# Mutating a nanobody against a SnoaL-like protein

The starting design was a nanobody (VHH) that sat against a SnoaL-like protein from the Rhizobium/Agrobacterium group, mainly through its CDR3 loop.

Target sequence: MAYRQPQNLQVIRPVQVLPETIDDFFTALNDEDLAGVVRGFASDAVINDQMQELSGIEEIIGWAEQDIIGFHVRAAILDTRLRPSGAIVSAKITGDFNAPGLPEPLIMLFYFVLSDNLIDQLIILRSGV

Starting nanobody: EVQLLESGGGEVQPGGSLRLSCAASGFTFSRSWMSWYRQAPGKQREWVSTIGPGGDTNYAESVKGRFTISRDNAKNTLYLQMSSLRAEDTAVYYCATNKGEGFIGGLTDPDYWGQGTLVTVKP

A model of the two together, with the target as the first chain:
């Protein structure tokens, strides 16, 4: 029996294991699982999505339903940096977008702050070009 | 009710300048992505420029360096400063928005349009 171990030698950066809460967020997003997208947020969490502030679970549900699920958003994680209380995730974003002048690929940065293993704050910014 | 009203169009010589304005109401202007489009006679409407709620700007290649988009959130007004105008800039110019916020607002086509203002660059 021949055994070959898979190799990922294309990227030299270490692949870091995301906190489960953050990993579950992206898994749910990519599955269009609304309940899963929201589940990891603290009840008083705050999202700042490019100057739009969303406070508390009711506003976050609306955002997830309308902006994430409603546009069939997908995120392919490109880079992860662990922080003492969260992570910074760089992801390629696709979805039902057709605005002119969009960069290809479209890269977003997700700044997560966790408290008690729940998302306390999420800041979403478009990466420079 | 969303309302967008463009003004500032007119006739201008080649190489001249104009400043277009768009008065906006019926939505949260300061949180919205705003765009200029134009349509020349017999042609499809084309995107000119977009400005985000944080001031991030983008331009069609044909106008880059000649046109400047800006906004005044206190006055709910969008501007387009046009300079070095050419005959091919002759068009009806439209203010547009999808009222969208967050990153989605910068990624989707406009749903709301003004009536337009005519810019004519004379030969």
């Amino acid at each position: 029996m021949a055994y070959r171990q898979p190799q990922n030698l294309q990227v030299i950066r270490p692949v870091q294991v995301l906190p489960e809460t953050i990993d579950d967020f992206f898994t749910a997003l990519n599955d269009e699982d609304l309940a899963g997208v929201v589940r990891g947020f603290a009840s008083d969490a705050v999202i700042n999505d490019q100057m739009q502030e969303l406070s508390g679970i009711e506003e976050i549900i609306g955002w997830a339903e309308q902006d994430i699920i409603g546009f069939h958003v997908r995120a392919a994680i490109l880079d992860t940096r662990l922080r003492p209380s969260g992570a910074i995730v760089s992801a390629k974003i696709t979805g039902d977008f057709n605005a002119p002048g969009l960069p290809e690929p479209l890269i977003m940065l997700f700044y997560f702050v966790l408290s008690d293993n729940l998302i306390d704050q999420l800041i979403i910014l478009r990466s420079g070009v | 009710e969303v309302q967008l009203l463009e003004s500032g169009g007119g006739e201008v010589q080649p190489g001249g300048s104009l400043r277009l304005s768009c008065a906006a109401s019926g939505f949260t202007f300061s949180r919205s992505w705003m765009s200029w489009y134009r349509q020349a006679p017999g042609k499809q409407r084309e995107w000119v420029s977009t400005i985000g709620p944080g001031g991030d700007t983008n331009y069609a290649e044909s106008v880059k360096g000649r046109f400047t988009i800006s906004r005044d959130n206190a006055k709910n007004t969008l501007y387009l400063q046009m300079s070095s105008l050419r005959a091919e800039d002759t068009a009806v110019y439209y203010c547009a928005t999808n009222k969208g916020e967050g990153f989605i607002g910068g990624l989707t086509d406009p749903d709301y349009w003004g009536q337009g203002t005519l810019v004519t660059v004379k030969p």

Residues are numbered sequentially along each chain, not by an antibody scheme. In CDR3, F103, I104 and L107 covered a largely hydrophobic patch around target F97, flanked by hydrogen bonds from E101 and D109. CDR2 contributed polar contacts through D56 and N58, and framework W47 rested on target P100 and G101.

All structures and outcomes were computed, not measured. Each variant was compared with the baseline, the best design up to that point.

## E101→G

The E101→G variant was predicted to bind less strongly than the baseline. The glutamate had lain against target Q52 and hydrogen-bonded to it, whereas the glycine variant could not be placed reliably. Losing that contact, or loosening CDR3, may have been responsible.

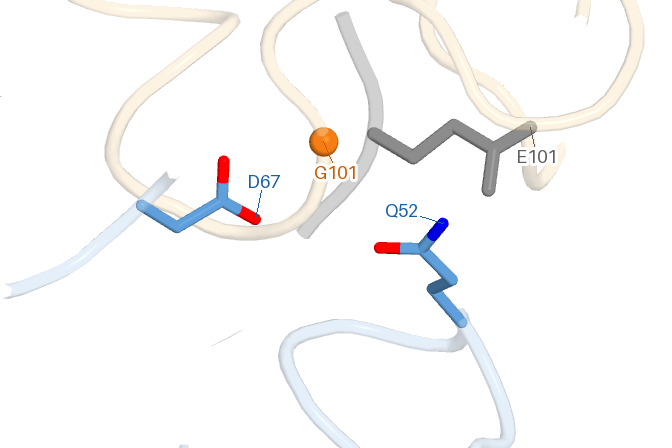
E101→G near target Q52 and D67, with the old side chain gray, the new residue orange and target residues blue. These views use one predicted model apiece and draw its polar contacts as dashes; only those that persist from model to model count as bonds in the text.

## D56→R, N58→D and L107→D

Carrying D56→R, N58→D and L107→D, the nanobody was expected to bind less readily. D56 had formed a salt bridge with target R126, N58 had bonded to the backbone of target G101, and L107 had occupied the hydrophobic patch. No dependable pose remained. Charge repulsion and a buried carboxylate were plausible causes, but their effects were not separated.

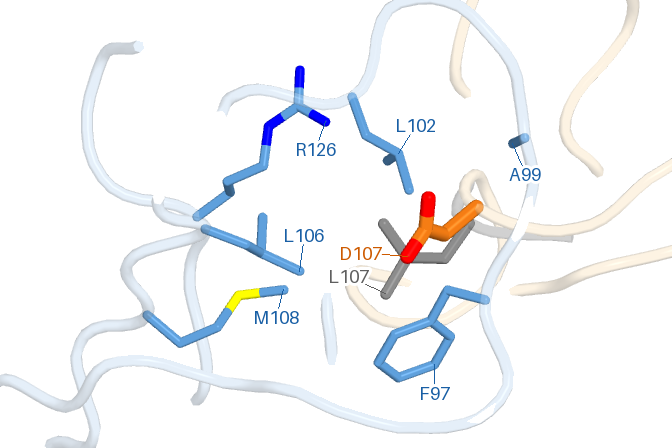
L107→D, laid onto the earlier design's pose, among target F97, A99, L102, L106, M108 and R126.

## T108→W

With T108→W, modelled binding was looser. The small CDR3 threonine had leaned on F71 in a target helix. An indole may have been too bulky there, although the variant's placement was too uncertain to show this.

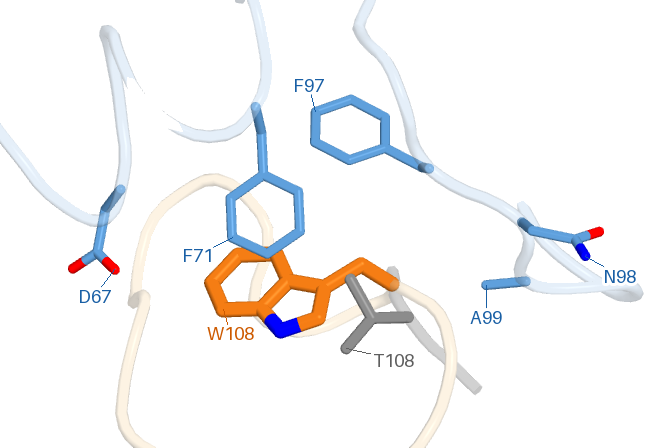
T108→W beside target D67, F71, F97, N98 and A99.

## D109→N

For D109→N, binding was expected to fall. The aspartate had hydrogen-bonded to N98 in a target loop, and the variant had no well-defined pose. Since asparagine is similar in size but neutral, the charge may have mattered.

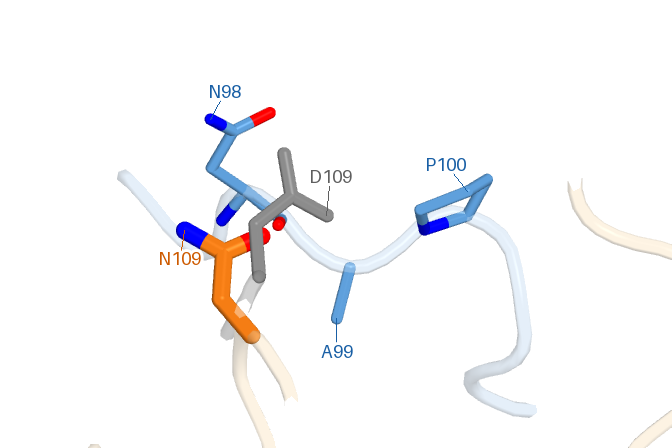
D109→N beside target N98, A99 and P100.

## G102→Q

The G102→Q variant was computed to bind less strongly. This CDR3 glycine had only grazed target D49, Q50 and Q52, and the glutamine's contacts could not be established. Glycine's value perhaps lay in its small size or backbone freedom.

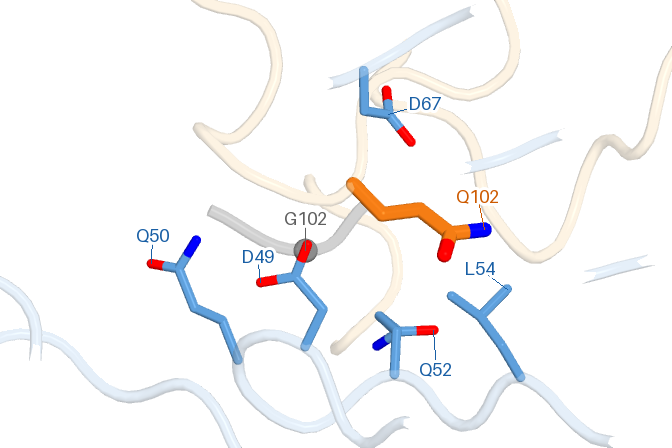
G102→Q near target D49, Q50, Q52, L54 and D67.

## G102→H

Bearing G102→H, the nanobody was predicted to bind less readily. Glycine's light contact again gave way to an uncertain pose, suggesting little room for either an amide or a ring.

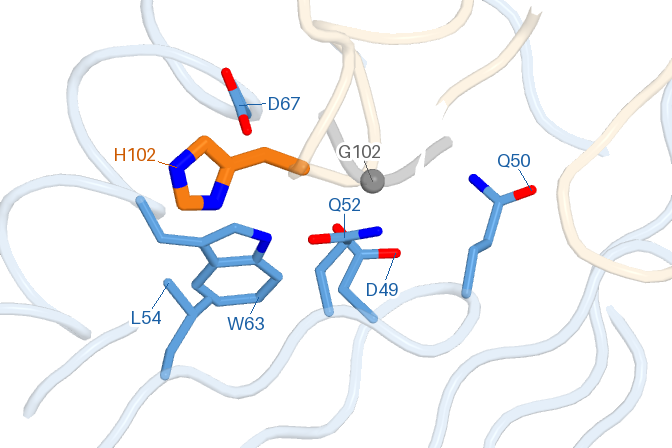
G102→H near target D49, Q50, Q52, L54, W63 and D67.

## I104→W

With I104→W, predicted binding was looser. The CDR3 isoleucine had nestled against target D67, F71 and F97, while the variant found no convincing placement. Aromatic neighbours can suit tryptophan, but its size probably outweighed that advantage.

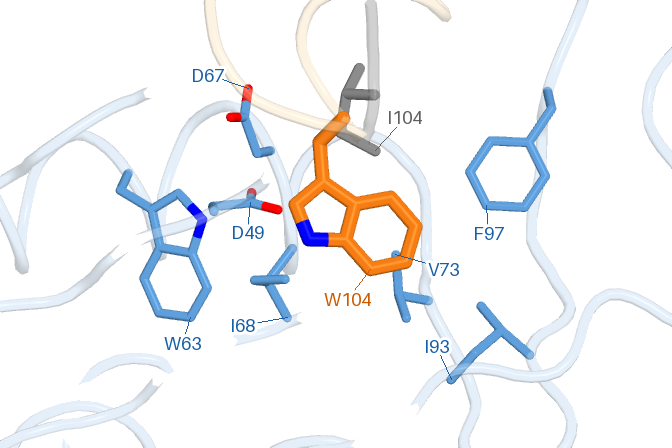
I104→W among target D49, W63, D67, I68, V73, I93 and F97.

## L107→G

For L107→G, binding was expected to decline. The leucine side chain had met target F97, L102 and L106, while its backbone paired with those of target N98 and A99. The variant's pose was unresolved, plausibly because glycine left nothing to cover the nonpolar surface.

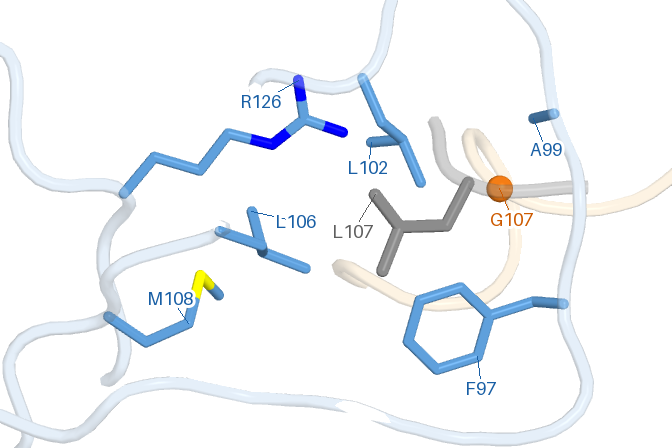
L107→G facing target F97, A99, L102, L106, M108 and R126.

## L107→I

The L107→I variant was predicted to bind less strongly. Neither leucine's packing nor its backbone bonds could be confirmed in the new complex. Isoleucine is equally large but branches nearer the backbone, so shape appeared to matter alongside hydrophobicity.

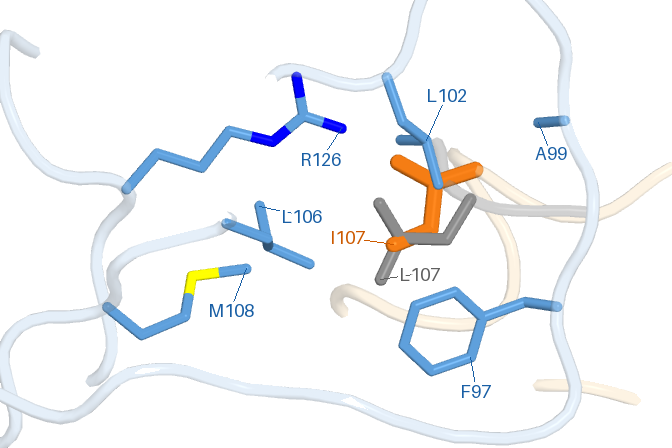
L107→I facing target F97, A99, L102, L106, M108 and R126.

## G106→N

Given G106→N, the nanobody was expected to bind less readily. The CDR3 glycine had merely brushed target A99 and L102, and the variant lacked a trustworthy pose. Such faint contacts did not explain the loss. The starting design remained the baseline.

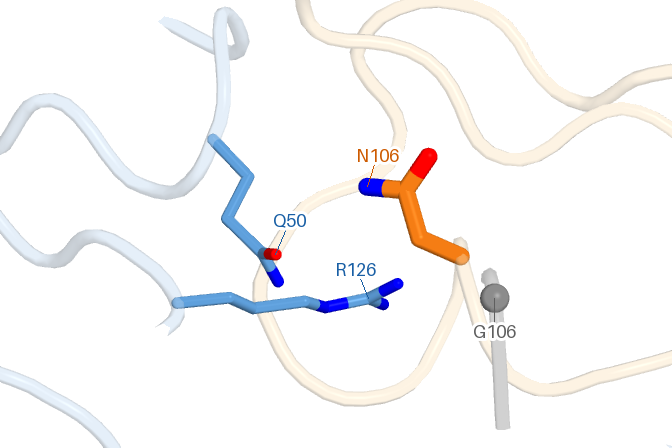
G106→N near target Q50 and R126.

## N58→Y

With N58→Y, modelled binding was tighter, and the variant became the baseline. This CDR2 position exchanged a hydrogen bond to the backbone of target G101 for both packing and a hydrogen bond with target R126. Tyrosine offers arginine an aromatic face and a hydroxyl, which apparently outweighed the loss of binder D56's salt bridge to R126.

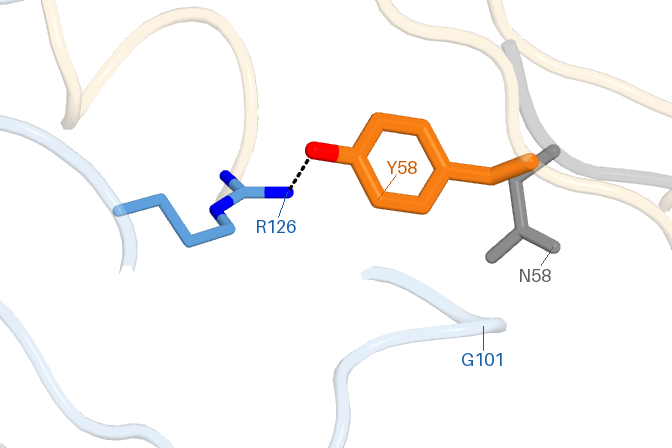
N58→Y with target G101 and R126.

## D109→E

For D109→E, binding was expected to rise, and the mutation was carried forward. In the Y58 baseline, D109 had only skimmed target N98, A99 and P100. Glutamate lay against N98 and bonded to it through its own backbone. Elsewhere, binder P53 reached target M51, and the backbone of binder G106 bonded to target R126. Extra length with unchanged charge may have seated the loop better.

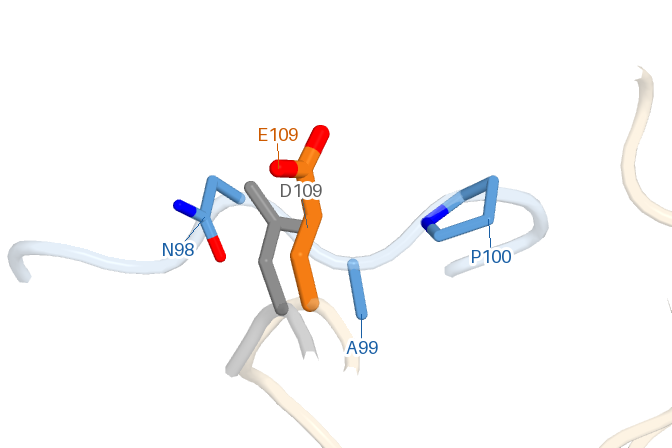
D109→E beside target N98, A99 and P100.

## E109→H

The E109→H variant was predicted to bind far less strongly than the baseline. Glutamate's hold on target N98 was replaced by no reliable arrangement. Together with the asparagine result, this suggested a preference for negative charge, although no salt bridge accounted for it.

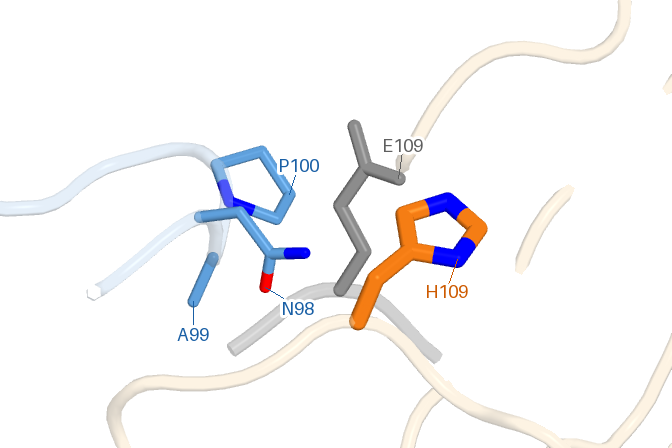
E109→H beside target N98, A99 and P100.

## R31→S

Carrying R31→S, the nanobody was expected to bind about as before. The CDR1 arginine had made only glancing contact with target M51, and serine made no lasting contact, consistent with a peripheral position. The baseline kept R31.

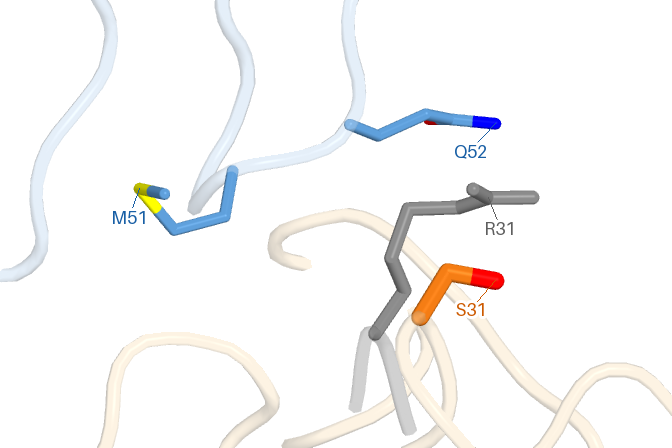
R31→S near target M51 and Q52.

## F103→M

With F103→M, computed binding was tighter, giving a new baseline. Phenylalanine had pressed against target D49, I68, V73 and M108. Methionine kept the V73 and M108 packing and the backbone bond to D49, while binder Y58 lost its hydrogen bond to target R126. A flexible chain may have fitted more comfortably, but the contacts alone did not explain the gain.

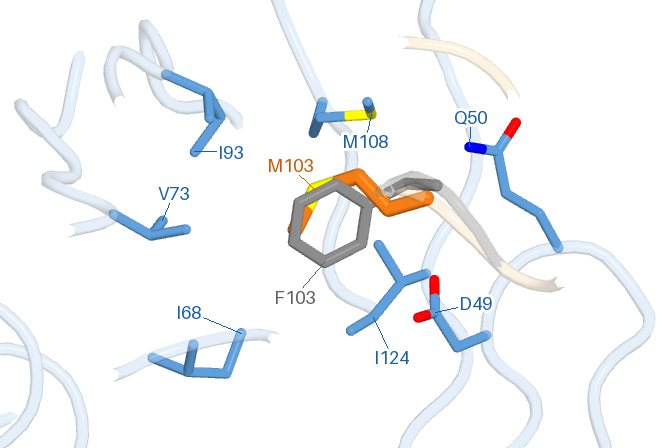
F103→M among target D49, Q50, I68, V73, I93, M108 and I124.

## G54→F, I104→H and L107→F

For G54→F, I104→H and L107→F together, binding was expected to rise, and all three were kept. In CDR2, G54 had scarcely reached target M51, whereas F54 covered Q50, M51 and L125. F107 retained leucine's contacts and added target M108. H104 only brushed target D67 and F71, where isoleucine had packed.

Binder Y58 shifted its packing from target R126 to P103 and regained its hydrogen bond to R126. Binder M103 met target D67, while T108 left target F71. The added aromatic surface may have helped, but no single mutation could be credited.

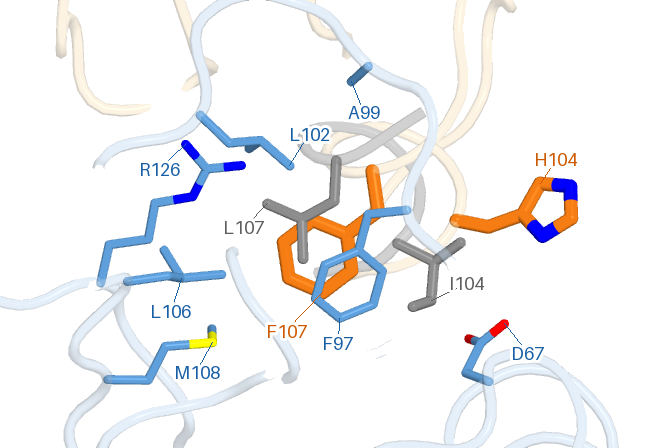
L107→F and I104→H among target D67, F97, A99, L102, L106, M108 and R126.

## F107→V

The F107→V variant was predicted to bind far less strongly. Valine preserved the backbone bonds and contact with target F97 and L102, but no longer reached L106 or M108. Binder T108 regained target F71, while binder P53 and M103 lost target M51 and D67, respectively. A short side chain, branched like isoleucine, apparently filled this site poorly.

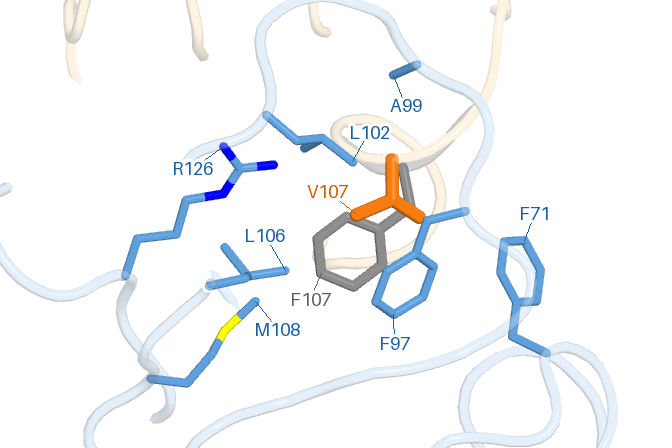
F107→V facing target F71, F97, A99, L102, L106, M108 and R126.

## E101→G, M103→F and E109→D

Bearing E101→G, M103→F and E109→D, the nanobody was expected to bind far less readily, and the baseline stood. G101 hardly reached target Q52, where glutamate had rested. F103 kept the backbone bond to target D49, trading contact with D67 for D49, V73 and I93. D109 hydrogen-bonded to target N98 without glutamate's packing.

Binder H104 gained contacts with target D67 and F97, but G106 lost its bond to target R126 and F107 lost target M108. Each substitution installed a residue less favored in an earlier comparison, though their shares here were unknown.

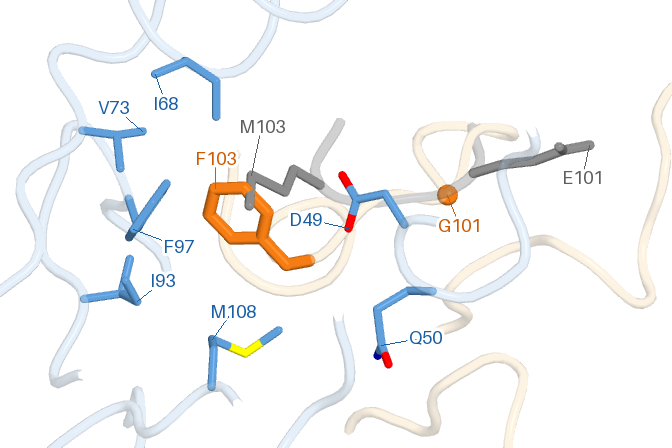
M103→F and E101→G with target D49, Q50, I68, V73, I93, F97 and M108.

## The resulting design

The best design combined G54→F, N58→Y, F103→M, I104→H, L107→F and D109→E. It had a confidently modelled interface and was predicted to bind far better than the start.

Final sequence: EVQLLESGGGEVQPGGSLRLSCAASGFTFSRSWMSWYRQAPGKQREWVSTIGPFGDTYYAESVKGRFTISRDNAKNTLYLQMSSLRAEDTAVYYCATNKGEGMHGGFTEPDYWGQGTLVTVKP

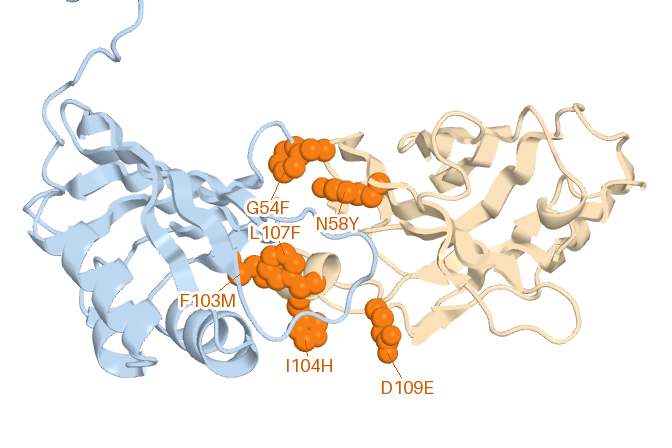
The whole complex, with the target pale blue, the nanobody pale orange and side chains differing from the start as orange spheres.

## What the target favored

The predictions favored hydrophobic CDR3 anchors of particular shapes: flexible methionine at 103, and leucine or, as in the best design, phenylalanine at 107, reaching across target F97, L102 and L106. Around them, they favored glutamate at 109 beside target N98, glutamate at 101 beside target Q52, and tyrosine at 58 against target R126. Binder F54 and H104 were supported only in combination with F107.

The predictions argued against replacing the nanobody's glycines at 102 and 106, placing tryptophan at 104 or 108, removing the negative charge at 109, or putting a small or β-branched residue at 107.